Client: The target is the DUF4258 domain-containing protein from PVC group, and the binder is a 79-residue minibinder.
Target sequence: MRRETRSTPSKPINISGHARFEMRRRGIQQVEIERVVRSPEQVLPSRKGRDIYQSRIGARAGLLLRVIVKEAATAYHVVTAYKTSKIAKYWKPS
Starting binder: MSELEEEIEKVKERLVEGFKYDRDEEILGAMLEMYEILELDDKQAKEVLERVKETLKAQGIDAEEGIKEALKEVEKLYQ

Folding the sequences together gives this model.
């Protein structure tokens, strides 16, 4: 008899065709997007119901990956993403 | 020039080049950079788009319809 899991399956992450274009242009891997969306260090509000999921990445955590997400009941919709070295500008102090 | 003004100029250049060479994904990317990354309000975004239109007009390019289409494409991503 298969043991039933009690956790809810994770919501899918939908990366738009445009977000994939920006990922190629900016050198952002899909696995980096998925890690940030699944386990963000911070989530900050953006405009028109979007949120910014962000985490420090790279060597010695020298870059901040910021992922613009529209969260729906059925999925996380990635609108775009970018990396920045200007962490202090965007990092919310705790 | 402030850091925000520098970023706005980069977005403007990306829009000008995108409309000049008819590069839809570059145009959409720059539009989204305005709204989501630089977080410009509607008045600020309109001012940038007017400057883009005037710059292209000086080069003999009418971007009026292209700008309308780009705005529609942005709204599709929000739906």
């Amino acid at each position: 008899m298969r043991r039933e899991t009690r956790s809810t399956p994770s919501k899918p992450i939908n990366i738009s065709g445009h977000a994939r274009f920006e990922m190629r242009r900016r050198g952002i891997q899909q696995v980096e997007i998925e890690r940030v969306v699944r386990s963000p260090e911070q989530v900050l509000p953006s405009r028109k119901g979007r949120d910014i999921y962000q985490s420090r990445i790279g060597a010695r955590a020298g870059l901040l990956l910021r992922v613009i997400v529209k969260e729906a009941a059925t999925a996380y919709h990635v609108v775009t993403a970018y990396k920045t070295s200007k962490i202090a500008k965007y990092w919310k102090p705790s | 020039m402030s850091e925000l003004e520098e970023e706005i100029e980069k977005v403007k250049e990306r829009l000008v080049e995108g409309f000049k060479y008819d590069r839809d994904e570059e145009i959409l990317g720059a539009m989204l950079e305005m709204y989501e990354i630089l977080e410009l309000d509607d008045k600020q975004a309109k001012e940038v788009l007017e400057r883009v239109k005037e710059t292209l007009k000086a080069q003999g390019i009418d971007a009026e319809e292209g700008i309308k289409e780009a705005l529609k494409e942005v709204e599709k991503l929000y739906q």
Nothing discussed here has been made or tested in a laboratory; the structures and the effects on binding are all computed. The first round is L40F. Leu40 sits in a binder loop and only grazes the target's Arg47. If L40F were made, would binding to the target suffer?

Consultant: Yes, binding is predicted to suffer badly, and the starting design remains the incumbent. The model finds no pose it trusts for the Phe40 variant, so there are no new contacts to read. The larger aromatic ring may simply not fit this loop.

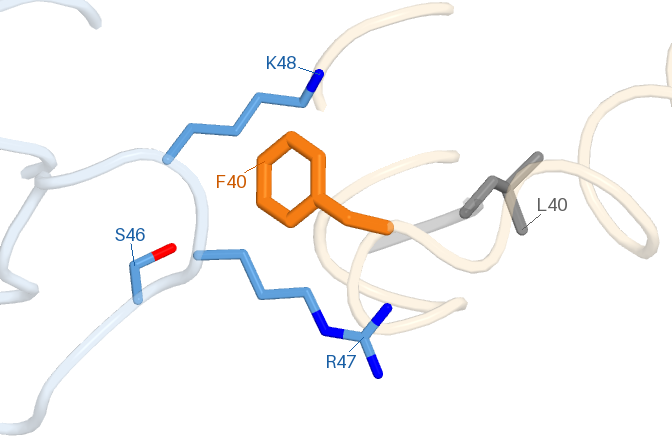
L40F in close-up, with the old side chain in gray, the new one in orange and the target's Ser46, Arg47 and Lys48 in blue. Each close-up shows one of several predicted models, with close polar atoms joined by dashes; some don't hold up in repeat predictions, and the text doesn't count them.

Client: Next, three substitutions together: E25Q, L28I and D41S. On helix 2, Glu25 hydrogen-bonds to the target's His18 and lies against its Phe21, while Leu28 also rests on His18. Asp41, in a loop, has no lasting contact. Does the trio disrupt the binder's association with the target?

Consultant: No, association is predicted to be promoted, and the triple variant becomes the incumbent. Gln25 keeps Phe21 but not the hydrogen bond, Ile28 stays on His18, and Ser41 lightly touches Arg47. These contacts don't explain the gain, and the round can't say which substitution earns it.

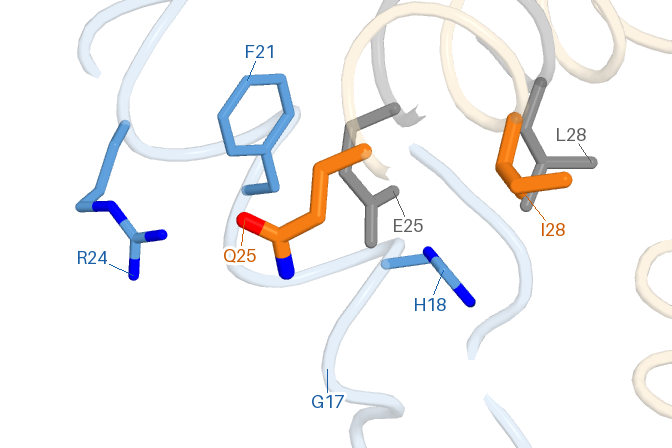
E25Q and L28I in close-up, beside the target's Gly17, His18, Phe21 and Arg24.

Client: Then L40F again, now on the new incumbent, where the backbone of Leu40 hydrogen-bonds to the target's Arg47. If the L40F variant were made, would it lose grip on the target?

Consultant: Yes, its grip is predicted to loosen, though less drastically than before, and the incumbent stands. Phe40 keeps the backbone hydrogen bond, but the binder's Asp42 loses its salt bridge with Arg47. The bulkier side chain probably disturbs its surroundings more than it helps.

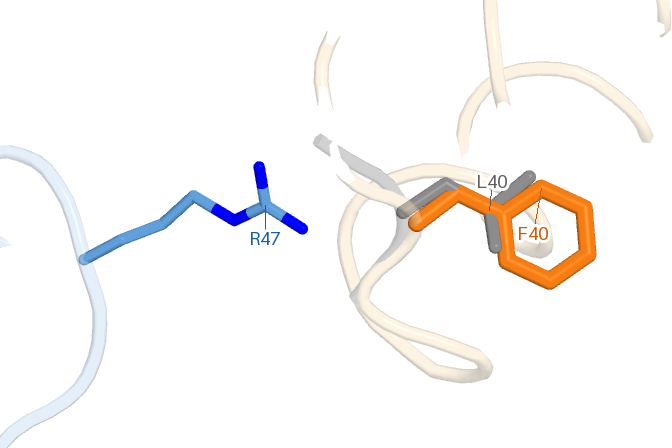
L40F on the later design, in close-up with the target's Arg47.

Client: The following round combines E36W, I37D and L77N. On helix 2, Glu36 forms a salt bridge with the target's Arg50 and also lies against Ile68 and Thr80; Ile37 covers Thr80 and Tyr82. Leu77, on helix 4, rests on His18. If these were made, would binding suffer?

Consultant: Yes, severely, according to the prediction, and the incumbent is kept. No trustworthy pose emerges. Trp36 can't supply the negative charge that pairs with Arg50, while Asp37 and Asn77 replace greasy side chains with polar ones. Any of these could contribute; the round doesn't separate them.

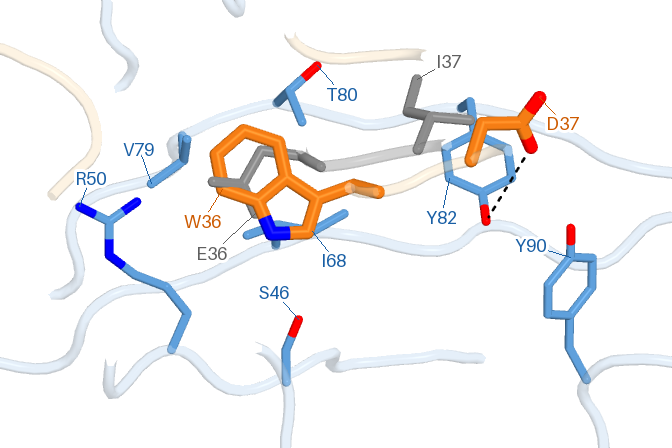
E36W and I37D in close-up, with the target's Ser46, Arg50, Ile68, Val79, Thr80, Tyr82 and Tyr90.

Client: Now R23N, I37V and Q44E. Arg23, in a loop, and Gln44, on helix 3, make no lasting contact; Ile37 lies against the target's Thr80 and Tyr82. Does this set disrupt the binder's association with the target?

Consultant: No, association is predicted to improve, and this variant becomes the incumbent. Val37 keeps Tyr82 but gives up Thr80, and Asn23 and Glu44 still touch nothing steadily. The binder does become more negative, which may suit a target rich in Arg and Lys, but the credit can't be divided.

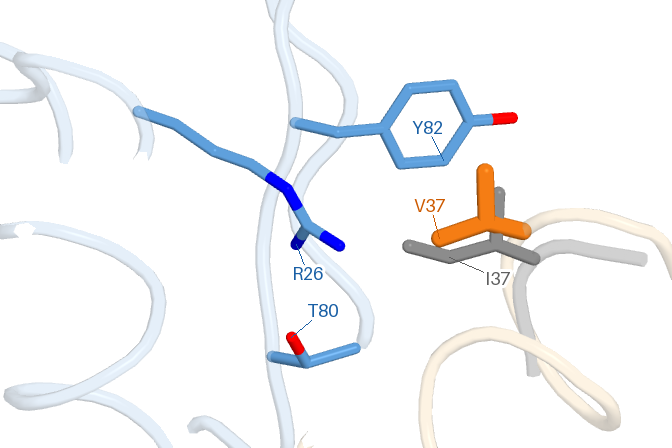
I37V in close-up, with the target's Arg26, Thr80 and Tyr82.

Client: The next set is E3Y, E26D and L32E. Glu3, on helix 1, has a salt bridge with the target's Lys86. On helix 2, Glu26 lies against Phe21, and Leu32 lightly touches His18, Val79 and Thr80. If this variant were made, would it lose grip on the target?

Consultant: Yes, its grip is predicted to loosen greatly, so the incumbent stays. Again there is no reliable pose. Glu32 brings a charge to a largely greasy spot and Tyr3 gives up the charge facing Lys86; either may hurt, but neither is tested alone.

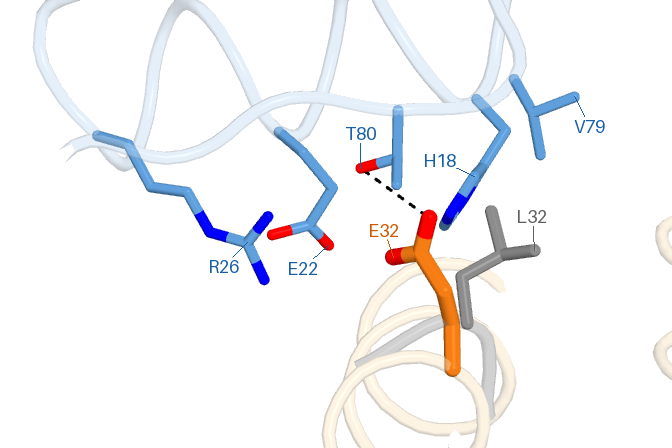
L32E in close-up, with the target's His18, Glu22, Arg26, Val79 and Thr80.

Client: Next come K10E, Q25E and V37I. Lys10, on helix 1, has no lasting contact, Gln25 lies on the target's Phe21, and Val37 on Tyr82. If these were made, would binding suffer?

Consultant: Yes, binding is predicted to weaken, and the incumbent holds. Yet Glu25 regains a hydrogen bond to His18 and keeps Phe21, Ile37 stays on Tyr82, and Glu10 touches nothing steadily. The contacts look no poorer, so they don't explain the loss.

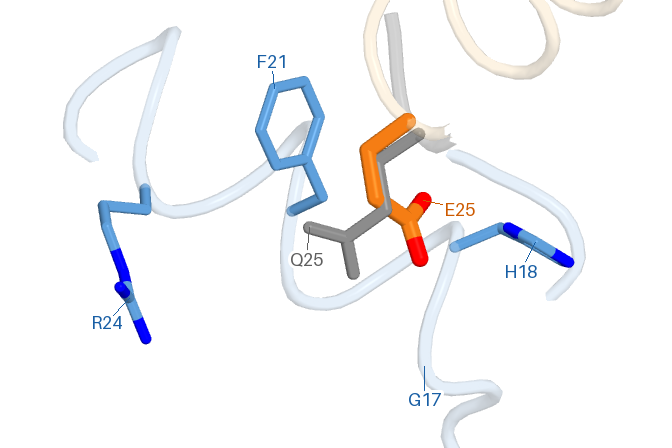
Q25E in close-up, with the target's Gly17, His18, Phe21 and Arg24.

Client: A single substitution follows: Y35N. Tyr35, on helix 2, only brushes the target's Arg47. Does Y35N disrupt the binder's association with the target?

Consultant: No, association is predicted to be promoted, and Y35N joins the incumbent. The backbone of Asn35 now hydrogen-bonds to Arg47. As the side chain doesn't make that bond, the likelier benefit is losing a large aromatic ring that did little here.

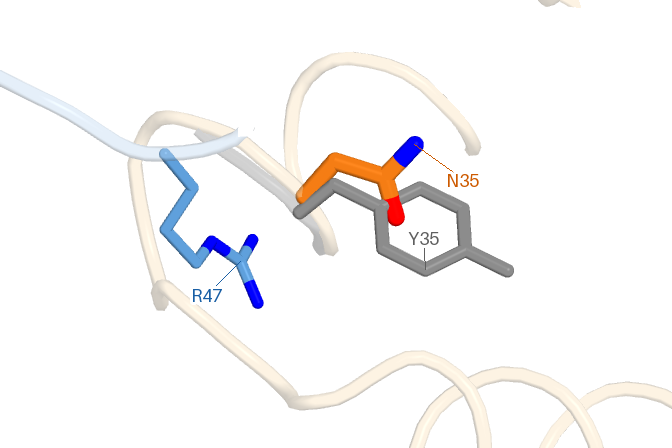
Y35N in close-up, with the target's Arg47.

Client: Then F19I, D24S and M34L. Phe19, on helix 1, and Met34, on helix 2, have no lasting contact with the target; Asp24, on helix 2, barely meets His18. If this variant were made, would it lose grip on the target?

Consultant: No, its grip is predicted to tighten, and this becomes the incumbent. None of the three new residues holds a steady contact. Elsewhere, the binder's Glu7 gains salt bridges with Lys86 and Lys89, and Gln25 gains a hydrogen bond to His18. Those fit the improvement, but how the substitutions would cause them is unclear.

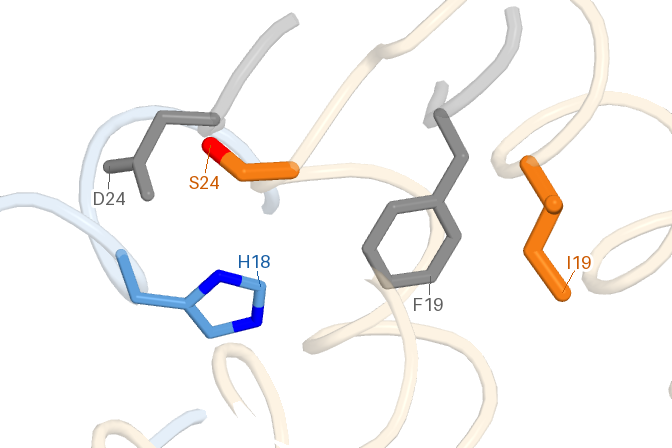
D24S and F19I in close-up, with the target's His18.

Client: The next trio is E26K, E39H and L77V. Glu26 lies against the target's Phe21, Glu39, in a loop, grazes Ile52 and Arg66, and Leu77 rests on His18. If these were made, would binding suffer?

Consultant: Yes, heavily, by the prediction, and the incumbent remains. Lys26 still covers Phe21, His39 gains a hydrogen bond and packing with Tyr90, and Val77 reaches both His18 and Val79. But the salt bridges from Glu7 and Arg14 disappear. One plausible culprit is Lys26, a positive charge near the target's Arg25 and Arg26.

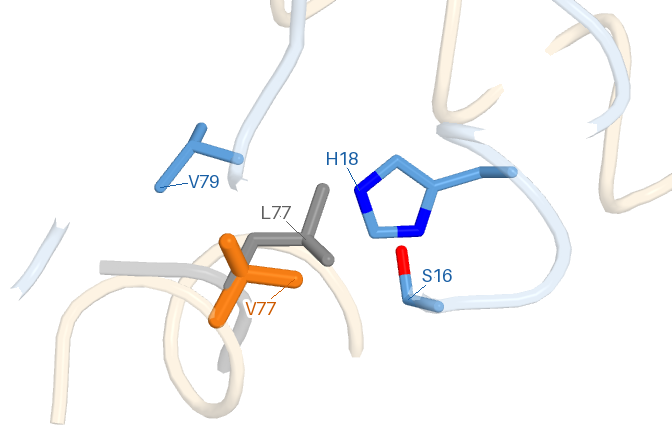
L77V in close-up, with the target's Ser16, His18 and Val79.

Client: Now Q25M, V37I and S41D. Gln25 hydrogen-bonds to the target's His18 and covers Phe21. Val37 lies on Tyr82, with a backbone hydrogen bond to Tyr90, and Ser41 skims Arg47. Does this set disrupt the binder's association with the target?

Consultant: Yes, association is predicted to be strongly disrupted, and the incumbent is unchanged. Met25 touches His18 and Phe21 without the hydrogen bond, Ile37 keeps only Tyr82, and Asp41 still skims Arg47. Glu7 also loses its salt bridges. Met's lack of polarity beside His18 may be part of the cause.

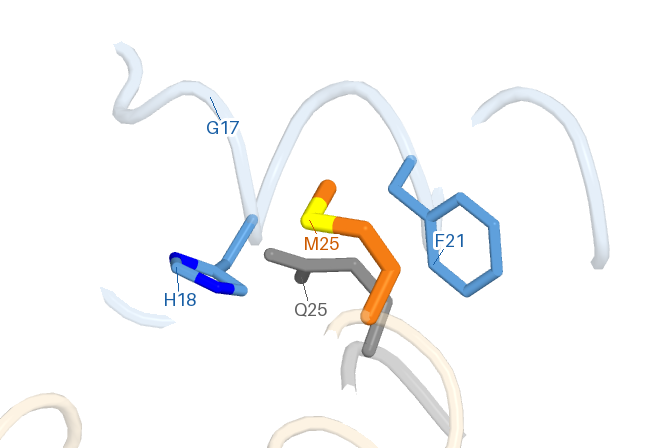
Q25M in close-up, with the target's Gly17, His18 and Phe21.

Client: Next, Q25R, E36D and Y78V. Gln25 has the same contacts as before. Glu36 hydrogen-bonds to the target's Ser46, pairs with Arg50 and covers Ile68; Tyr78, on helix 4, lies on Arg50 and Val79. If this variant were made, would it lose grip on the target?

Consultant: Yes, its grip is predicted to loosen greatly, and the incumbent stays. Asp36 and Val78 largely keep their partners. Arg25 still covers Phe21 but loses the hydrogen bond and sits near the target's Arg24, so repulsion between like charges is a reasonable suspect.

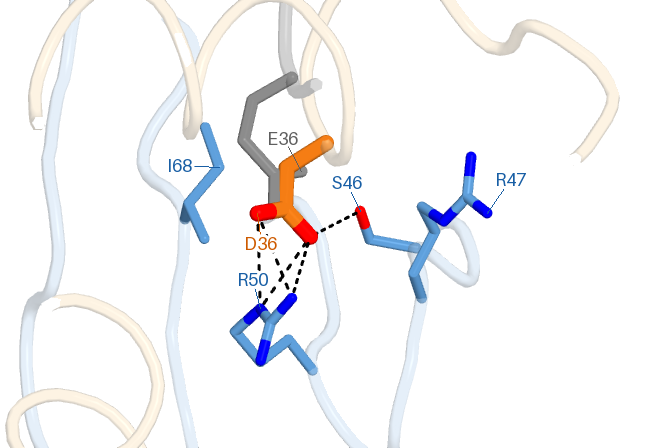
E36D in close-up, with the target's Ser46, Arg47, Arg50 and Ile68.

Client: Then Q25L, E33M and N35G. Gln25 is as before, Glu33 forms salt bridges with the target's Arg25 and Arg26, and the backbone of Asn35 hydrogen-bonds to Arg47. If these were made, would binding suffer?

Consultant: Yes, by a wide margin in the prediction, and the incumbent is retained. Leu25 keeps only Phe21, Met33 just grazes Arg26, and Gly35 merely brushes Arg47. Losing Glu33's negative charge opposite two Arg residues is a likely contributor, though not an isolated one.

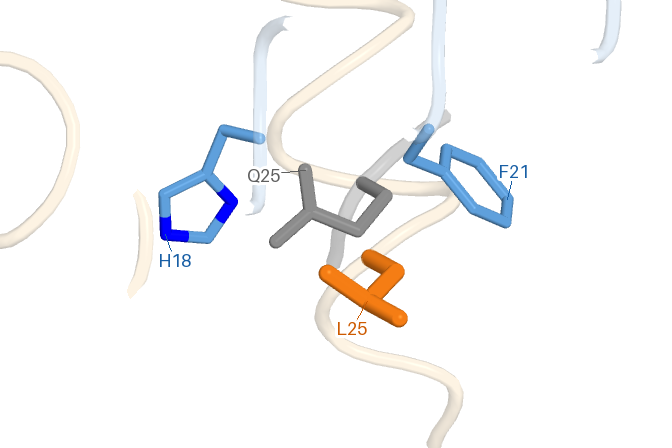
Q25L in close-up, with the target's His18 and Phe21.

Client: S41D comes next, this time alone. Ser41 skims the target's Arg47. Does it disrupt the binder's association with the target?

Consultant: No, association is predicted to be essentially unaffected, and the incumbent stays. Asp41 skims Arg47 just as Ser41 does. The added negative charge seems too loosely engaged to matter.

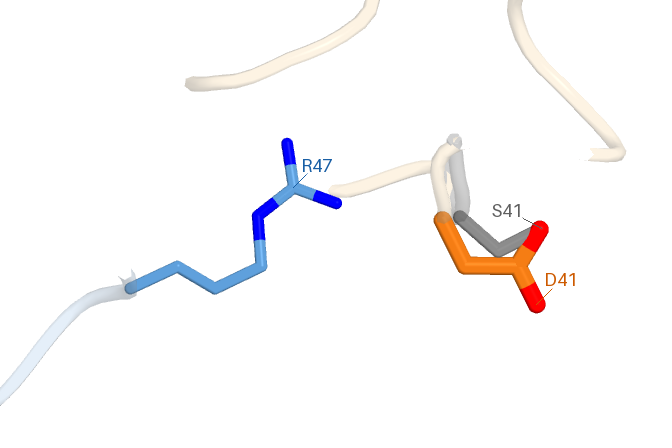
S41D in close-up, with the target's Arg47.

Client: The next round is E3D, Y78H and Q79E. Glu3 has its salt bridge with the target's Lys86, Tyr78 covers Arg50 and Val79, and Gln79, at the chain's end, grazes Lys70. If this variant were made, would it lose grip on the target?

Consultant: Yes, its grip is predicted to loosen greatly, so the incumbent is kept. Asp3 loses Lys86, perhaps because its side chain is shorter. His78 holds Arg50 but not Val79, and Glu79 has no steady contact. The three effects can't be told apart.

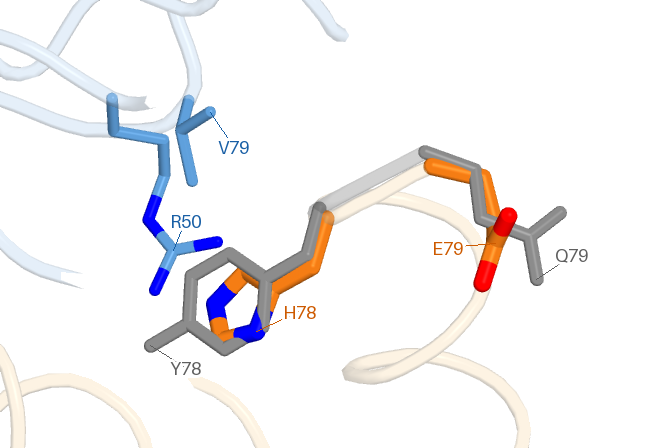
Y78H and Q79E in close-up, with the target's Arg50 and Val79.

Client: Now R14Y, L32A and Y78I. Arg14, on helix 1, pairs with the target's Glu22, although Arg25 and Arg26 are close. Leu32 covers His18, Val79 and Thr80, and Tyr78 covers Arg50 and Val79. If these were made, would binding suffer?

Consultant: Yes, very much so in the prediction, and the incumbent holds. The model gives no dependable pose. Tyr14 can't replace the charge that pairs with Glu22, and Ala32 offers much less greasy surface; both are plausible causes, not proven ones.

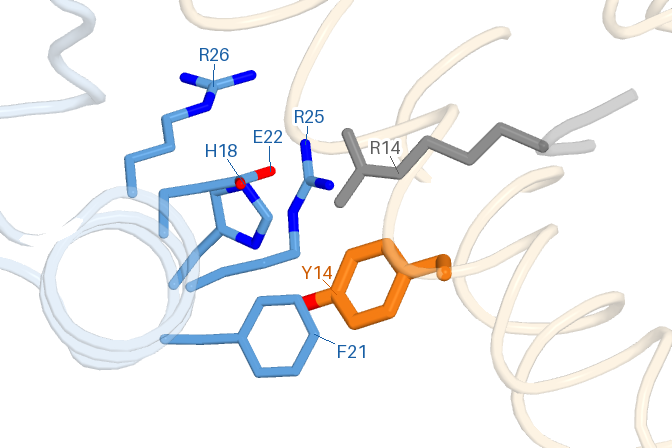
R14Y in close-up, the variant laid onto the earlier design's pose, with the target's His18, Phe21, Glu22, Arg25 and Arg26.

Client: Next, M31I, E36F and E44Q. Met31 and Glu44 have no lasting contact. Glu36 hydrogen-bonds to the target's Ser46, pairs with Arg50 and covers Ile68. Does this set disrupt the binder's association with the target?

Consultant: Yes, association is predicted to be disrupted, though not as severely as in the worst rounds, and the incumbent stays. Phe36 spreads over Arg47, Lys48, Arg50 and Ile68 but loses the hydrogen bond and salt bridge. Greasy contact probably doesn't repay the lost charge pairing.

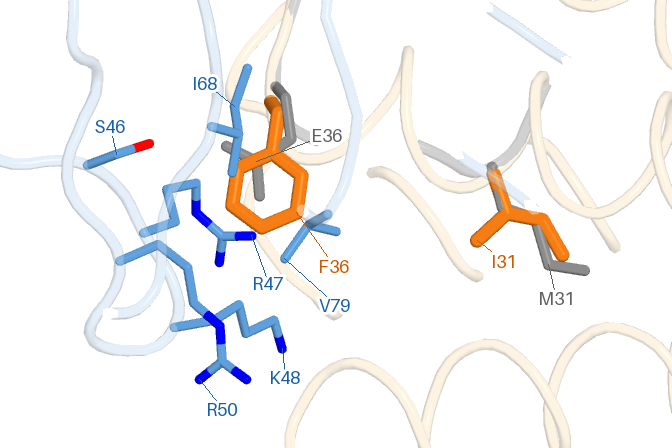
E36F and M31I in close-up, with the target's Ser46, Arg47, Lys48, Arg50, Ile68 and Val79.

Client: Which design is the overall best?

Consultant: The one that arrived with F19I, D24S and M34L, which also carries E25Q, L28I, D41S, R23N, I37V, Q44E and Y35N. It is predicted to bind far better than the starting design.
Final binder: MSELEEEIEKVKERLVEGIKYDNSQEIIGAMLELNEVLELSDKEAKEVLERVKETLKAQGIDAEEGIKEALKEVEKLYQ

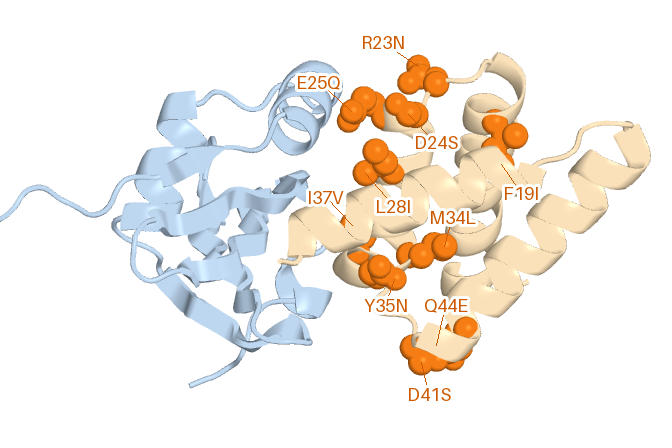
The whole final complex, with the target in pale blue, the binder in pale orange and the side chains that differ from the start as orange spheres.

Client: So what does this target want from a binder?

Consultant: The predictions favor negative side chains facing its many Arg and Lys residues: Glu3 and Glu7 toward Lys86, Glu33 toward Arg25 and Arg26, Glu36 toward Arg50, and Asp42 toward Arg47 and Lys48. Arg14 is the exception, since it meets Glu22. Between these charges, the target favors greasy contact: Leu32 and Leu77 at His18, Val37 at Tyr82, and Tyr78 over Arg50 and Val79.

Position 25 favors Gln, which can both cover Phe21 and hydrogen-bond to His18. Glu, Met, Arg and Leu all appear there in losing sets, but never alone, so that preference is likely rather than settled. The same caution covers positions 3, 14, 26, 32, 33, 36, 37, 77 and 78.

Single substitutions say more. Leu40 is favored over Phe in both designs tried, Asn35 over Tyr, and position 41 accepts Ser or Asp equally. What to avoid, then, is a bulky ring at 40 or 35 and, with less certainty, positive charge near Arg24 to Arg26, polar groups in the greasy spots, and the loss of an acid that pairs with Arg or Lys.